# Mutating a nanobody against a STAS/SEC14 domain protein

The target was a STAS/SEC14 domain-containing protein from Sphingomonadales.

Target sequence: MSAEFSIEADPSRDLIRIRMSGFFTQADLLEFLAARRDAHAELHCGPNQHLTLNDLREMKIQSQEMVDAFRAILADPLYRSRRLAFVVGPTLARTQLMRALDARNARCFEDRWTAEAWLHLESAEAA

Starting nanobody, numbered sequentially: QVQLVESGGGSVQAGGSLRLSCAASGSISGIFIFGWFRQAPGKEREGVAALGKSNGGTYYANSVKGRFTVSLDNAKNTVYLQMNSLKPEDTALYYCAAVEDIPLGGGVYWSPQYWGQGTQVTVSA

Nothing was measured at the bench; all structures and outcomes here were computed predictions.

## Step 1: G52T and L104F

G52T in CDR2 with L104F in CDR3 came out behind the starting design in the prediction. Threonine pressed against target L121, which glycine had only grazed, while phenylalanine kept leucine's contact with target M98. Binder Y59 lost its hydrogen bond to target E116, possibly part of the cost.

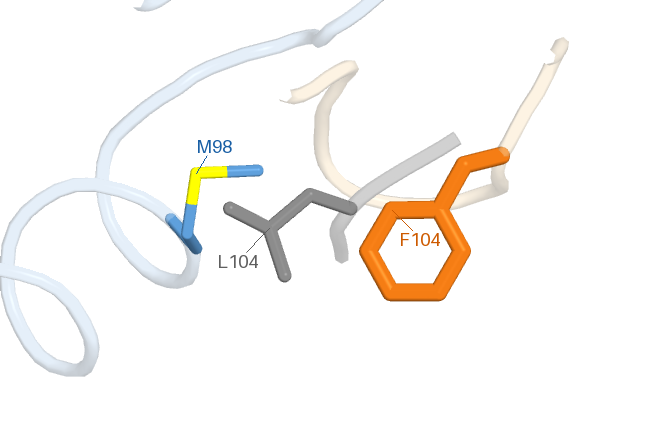
L104F beside target M98, with the old binder overlaid on the new pose (old side chain gray, new orange, target residues blue). Dashes in these pictures mark polar contacts in a single prediction; the discussion ignores those that don't recur across predictions.

## Step 2: V108Y and W110Y

The CDR3 pair V108Y and W110Y was expected to enhance affinity and became the incumbent. Valine had made little contact, whereas Y108 reached target T95 and hydrogen-bonded to target R99. Y110 kept tryptophan's contacts with target R107, C108 and F109, adding a backbone hydrogen bond to target E110. Either mutation could have supplied the gain.

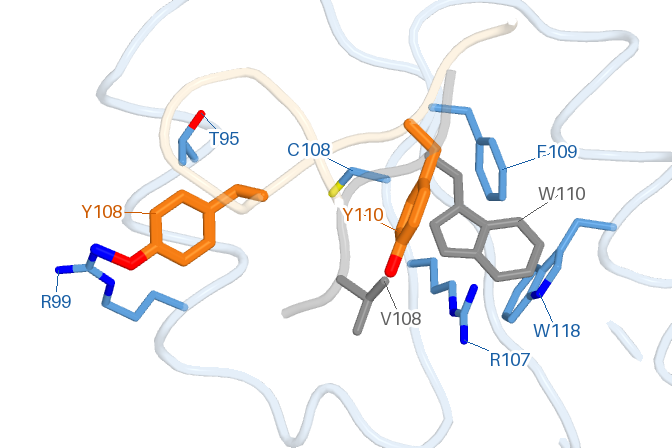
V108Y and W110Y with target T95, R99, R107, C108 and F109.

## Step 3: G52M

In CDR2, G52M was predicted to be damaging. Methionine made fuller contact than glycine, lying against target L121 and E122, but binder N55 and Y59 lost hydrogen bonds to target L121 and E116, respectively. The added bulk may have displaced its neighbours.

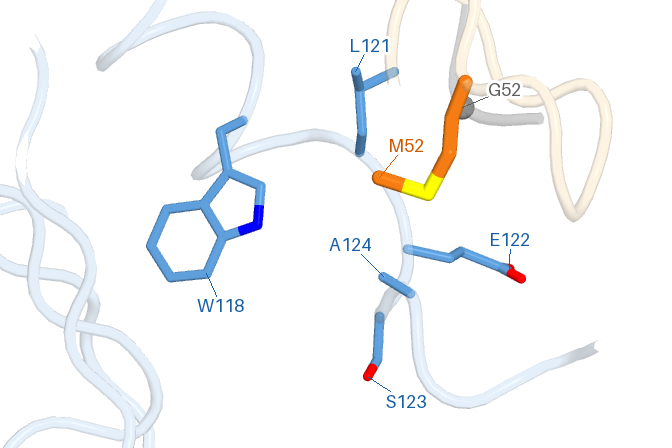
G52M near target W118, L121 and E122.

## Step 4: G52A

G52A was expected to reduce affinity. The methyl group met target L121, while binder D101 lost its salt bridge to target R107. Since even alanine carried a cost, CDR2 may depend on glycine's small size or backbone freedom here.

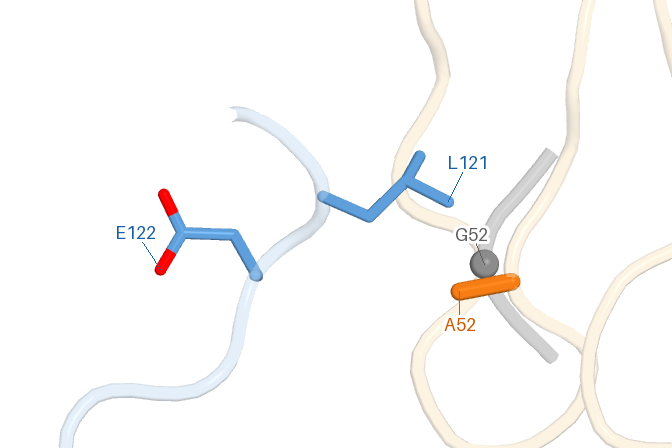
G52A beside target L121 and E122.

## Step 5: Y59H, Y109N and Y110F

Y59H in CDR2, with Y109N and Y110F in CDR3, came out far behind in the prediction. Histidine lost tyrosine's hydrogen bonds to target R13 and E116. N109 only skimmed target C108 and E110, where the ring had rested, and F110 lacked the backbone bond to target E110. These losses probably added up.

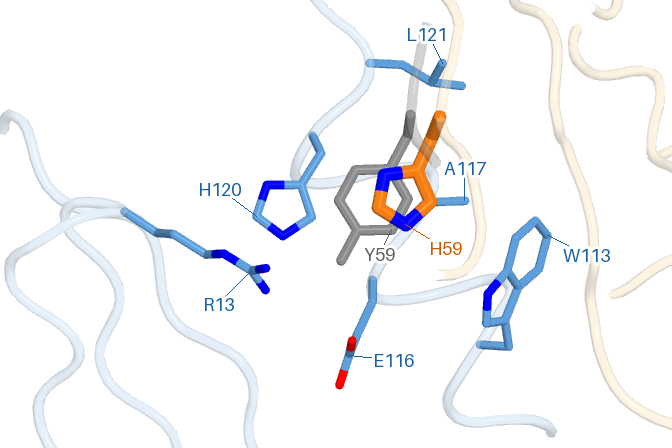
Y59H among target R13, W113, E116, A117 and H120.

## Step 6: L51Y

The CDR2 mutation L51Y was predicted to be tolerated, and the incumbent stayed. Both side chains merely brushed target L121, so the ring apparently had little to gain.

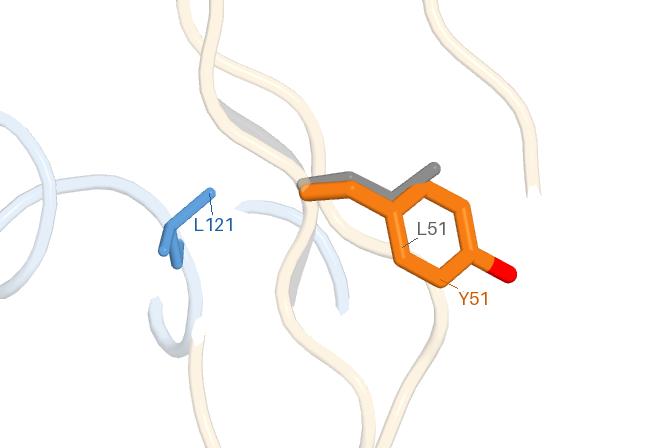
L51Y near target L121.

## Step 7: A50P and S54T

Together, A50P and S54T in CDR2 were expected to reduce affinity sharply. Proline added target A117 to alanine's contact with target W113, while neither residue at 54 engaged steadily. The pose shifted, and binder Y59 and N55 lost hydrogen bonds. Proline's constrained backbone was a plausible cause, though it was never tested alone.

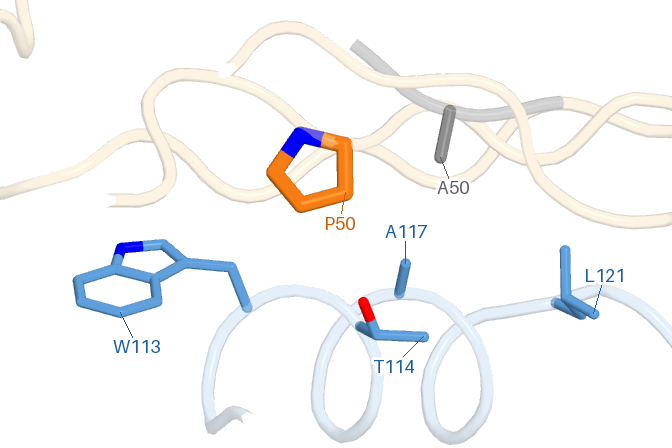
A50P with target W113, T114, A117 and L121.

## Step 8: F32Y, Y108V and P112K

F32Y in CDR1, with Y108V and P112K in CDR3, was predicted to be advantageous, and all three were carried forward. Y32 kept target W118 and added target R107. In a shifted pose, the restored V108 traded target T95 and R99 for the hydrophobic M98 and L101, a natural match for valine. K112, like proline, made little contact.

Binder G107 also gained a backbone bond to target A106, although binder Y59 let go of target E116. The benefit may have come from the rearrangement as a whole.

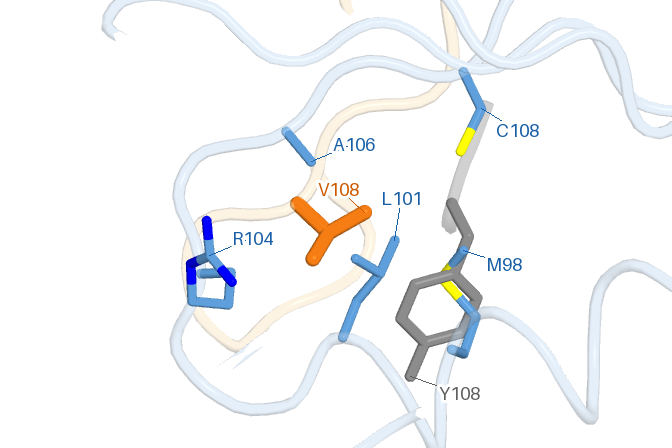
Y108V with target M98, L101 and A106, the old binder overlaid on the new pose.

## Step 9: Y59R and S111D

Y59R in CDR2 plus S111D in CDR3 was predicted to be severely damaging. Y59 had covered target W113, A117, H120 and L121, and S111 had paired with the backbone of target C108. The mutant could not be placed reliably, so repulsion between its arginine and target R13 remained only a guess.

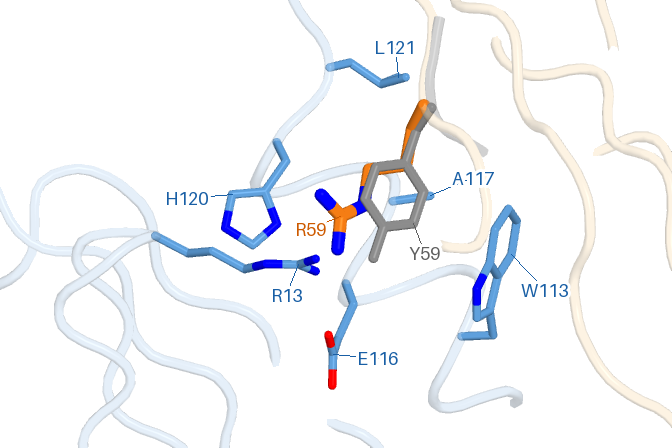
Y59R with target R13, W113, A117 and H120.

## Step 10: L104I

L104I in CDR3 came out level in the prediction and was not kept. Both isomers rested against target M98, suggesting that branching mattered little to this hydrophobic contact.

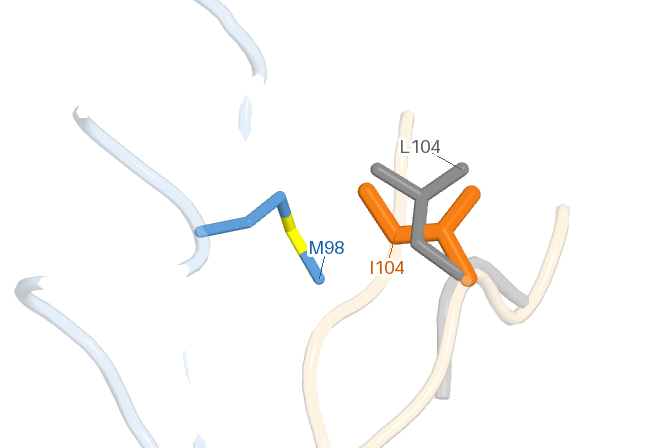
L104I beside target M98.

## Step 11: Y32R and I33K

The CDR1 mutations Y32R and I33K were expected to reduce affinity. Arginine gave up tyrosine's contacts with target R107 and W118. Lysine kept target W118 but lost target L121 and sat near the like-charged target R107. Positive charges probably suited this hydrophobic, arginine-flanked patch poorly.

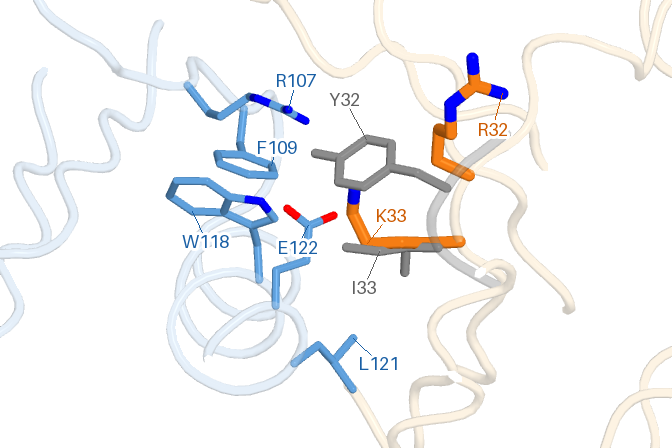
Y32R and I33K with target R107, W118 and L121.

## Step 12: L104I and Y109L

Combining L104I and Y109L in CDR3 left predicted affinity about unchanged, so the incumbent stood. I104 touched target R94 as well as M98. L109 preserved tyrosine's backbone bonds to target A106 and C108 and its contact with target R107. Backbone pairing needs no ring, which may explain the tolerance.

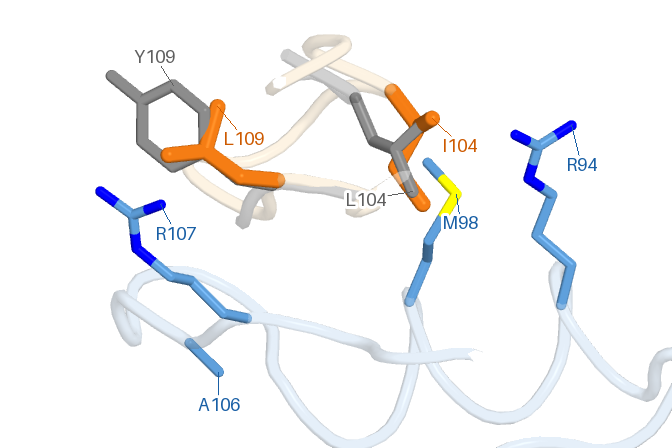
L104I and Y109L with target R94, M98, A106 and R107.

## Step 13: Y59F, Y109F and Y110F

Y59F in CDR2, with Y109F and Y110F in CDR3, was predicted to be tolerated but was not adopted. F59 lost the hydrogen bond to target R13 yet still covered target W113, A117 and H120. F109 kept its backbone bonds, and F110 stayed against target R94 and E110 without hydrogen-bonding to the latter. The hydroxyls seemed largely dispensable.

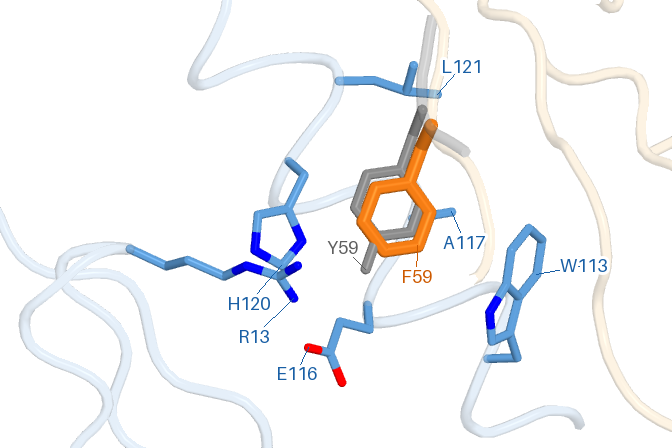
Y59F among target R13, W113, E116, A117 and H120.

## Step 14: Q113N

Q113N in CDR3 came out ahead in the prediction and became the incumbent. Glutamine had hydrogen-bonded to target T114. Asparagine instead bonded to target D111 and made a backbone hydrogen bond with target E110, while binder V99 settled against target T114. The shorter amide apparently fitted this acidic loop better.

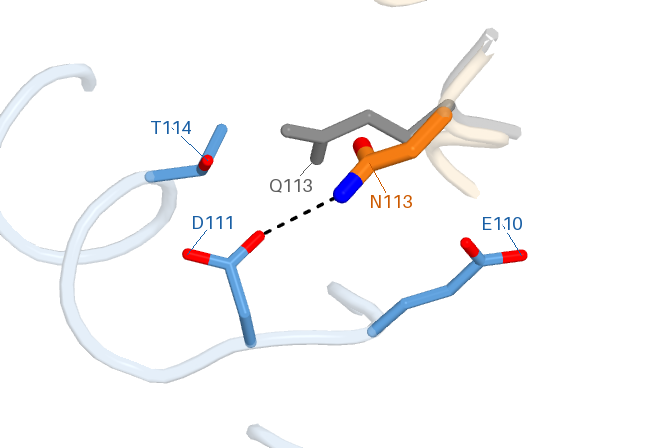
Q113N with target E110, D111 and T114.

## Step 15: Y59H and L104S

Affinity was expected to fall with Y59H in CDR2 and L104S in CDR3. Histidine stayed on target W113, A117 and H120 but lost the bond to target R13. Serine surrendered most of leucine's contact with target R94 and M98. Reduced hydrophobic surface at either site could have been responsible.

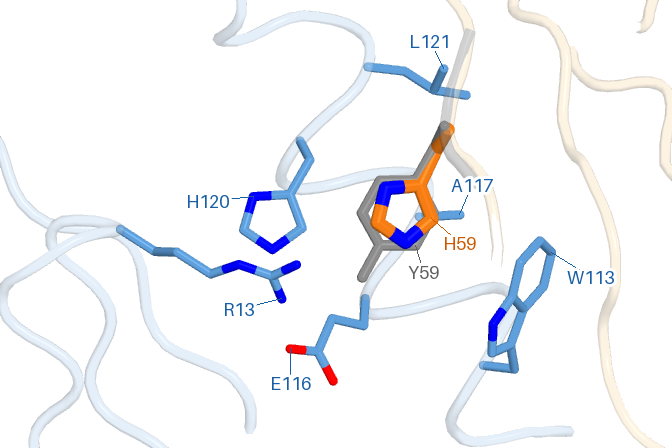
Y59H beside target R13, W113, A117 and H120.

## Step 16: G52D and Y110H

G52D in CDR2 with Y110H in CDR3 came out behind in the prediction. Aspartate brought a charge against hydrophobic target L121, while histidine kept the hydrogen bond to target E110 but lost target R94. This fitted the earlier preference for glycine, although histidine may have contributed.

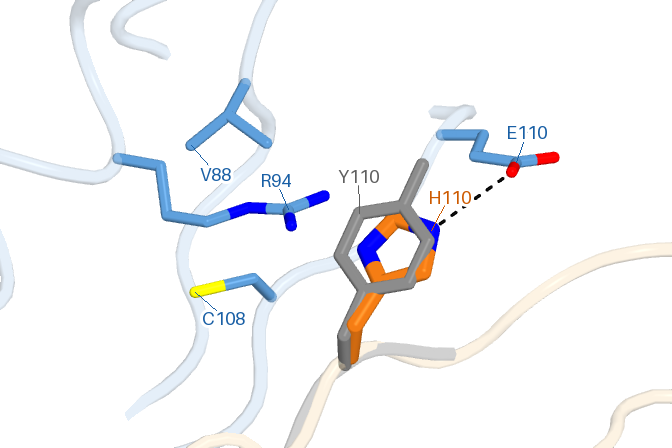
Y110H with target V88, R94, C108 and E110.

## Step 17: Y59M, Y109V and S111D

Y59M in CDR2, alongside Y109V and S111D in CDR3, was predicted to be damaging. V109 and binder D111 retained their backbone pairing, and the aspartate added a salt bridge to target R107. However, methionine lost the bond to target R13, and binder A50 left target W113. Since F59 had managed without that bond, the missing ring was a possible cause, but the contacts did not settle it.

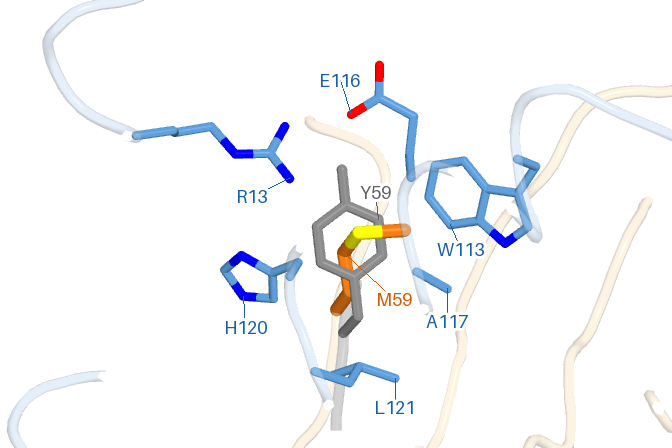
Y59M among target R13, W113, E116, A117 and H120.

## The final design

The best design came from step 14. It carried F32Y, W110Y, P112K and Q113N, and finished far ahead of the start in the prediction, with a confidently modelled interface.

Final sequence: QVQLVESGGGSVQAGGSLRLSCAASGSISGIYIFGWFRQAPGKEREGVAALGKSNGGTYYANSVKGRFTVSLDNAKNTVYLQMNSLKPEDTALYYCAAVEDIPLGGGVYYSKNYWGQGTQVTVSA

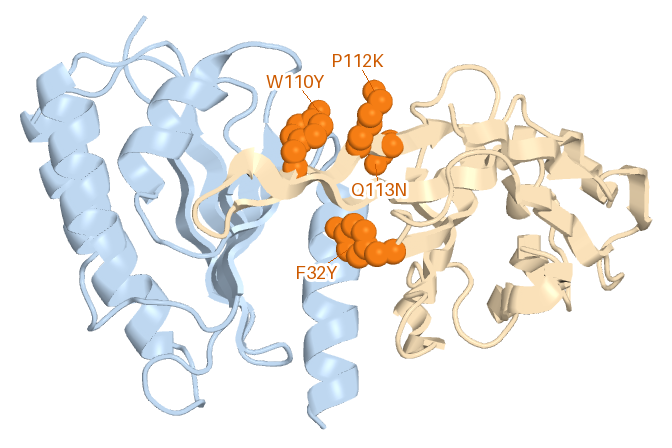
The final complex, with the target pale blue, the binder pale orange and side chains that differ from the start as orange spheres.

## What the predictions favored

The predictions favored a CDR3 whose backbone, at G107, Y109 and S111, paired with the target strand at A106 and C108. In that pose, position 109 accepted leucine or phenylalanine. Around it, the preferred binder had aliphatic residues at 104 and 108 against target M98, tyrosine or phenylalanine at 110, D101 opposite target R107, and asparagine at 113 for target E110 and D111. Only the asparagine's benefit was isolated.

On the target helix spanning W113 to L121, the favored binder residues were aromatic or hydrophobic: Y32, I33, F37, A50, and tyrosine or phenylalanine at 59.

The predictions argued most directly against replacing binder G52. Evidence from combined mutations also discouraged proline at 50, positive charges at 32 and 33, serine at 104, aspartate at 111, and histidine, arginine or methionine at 59.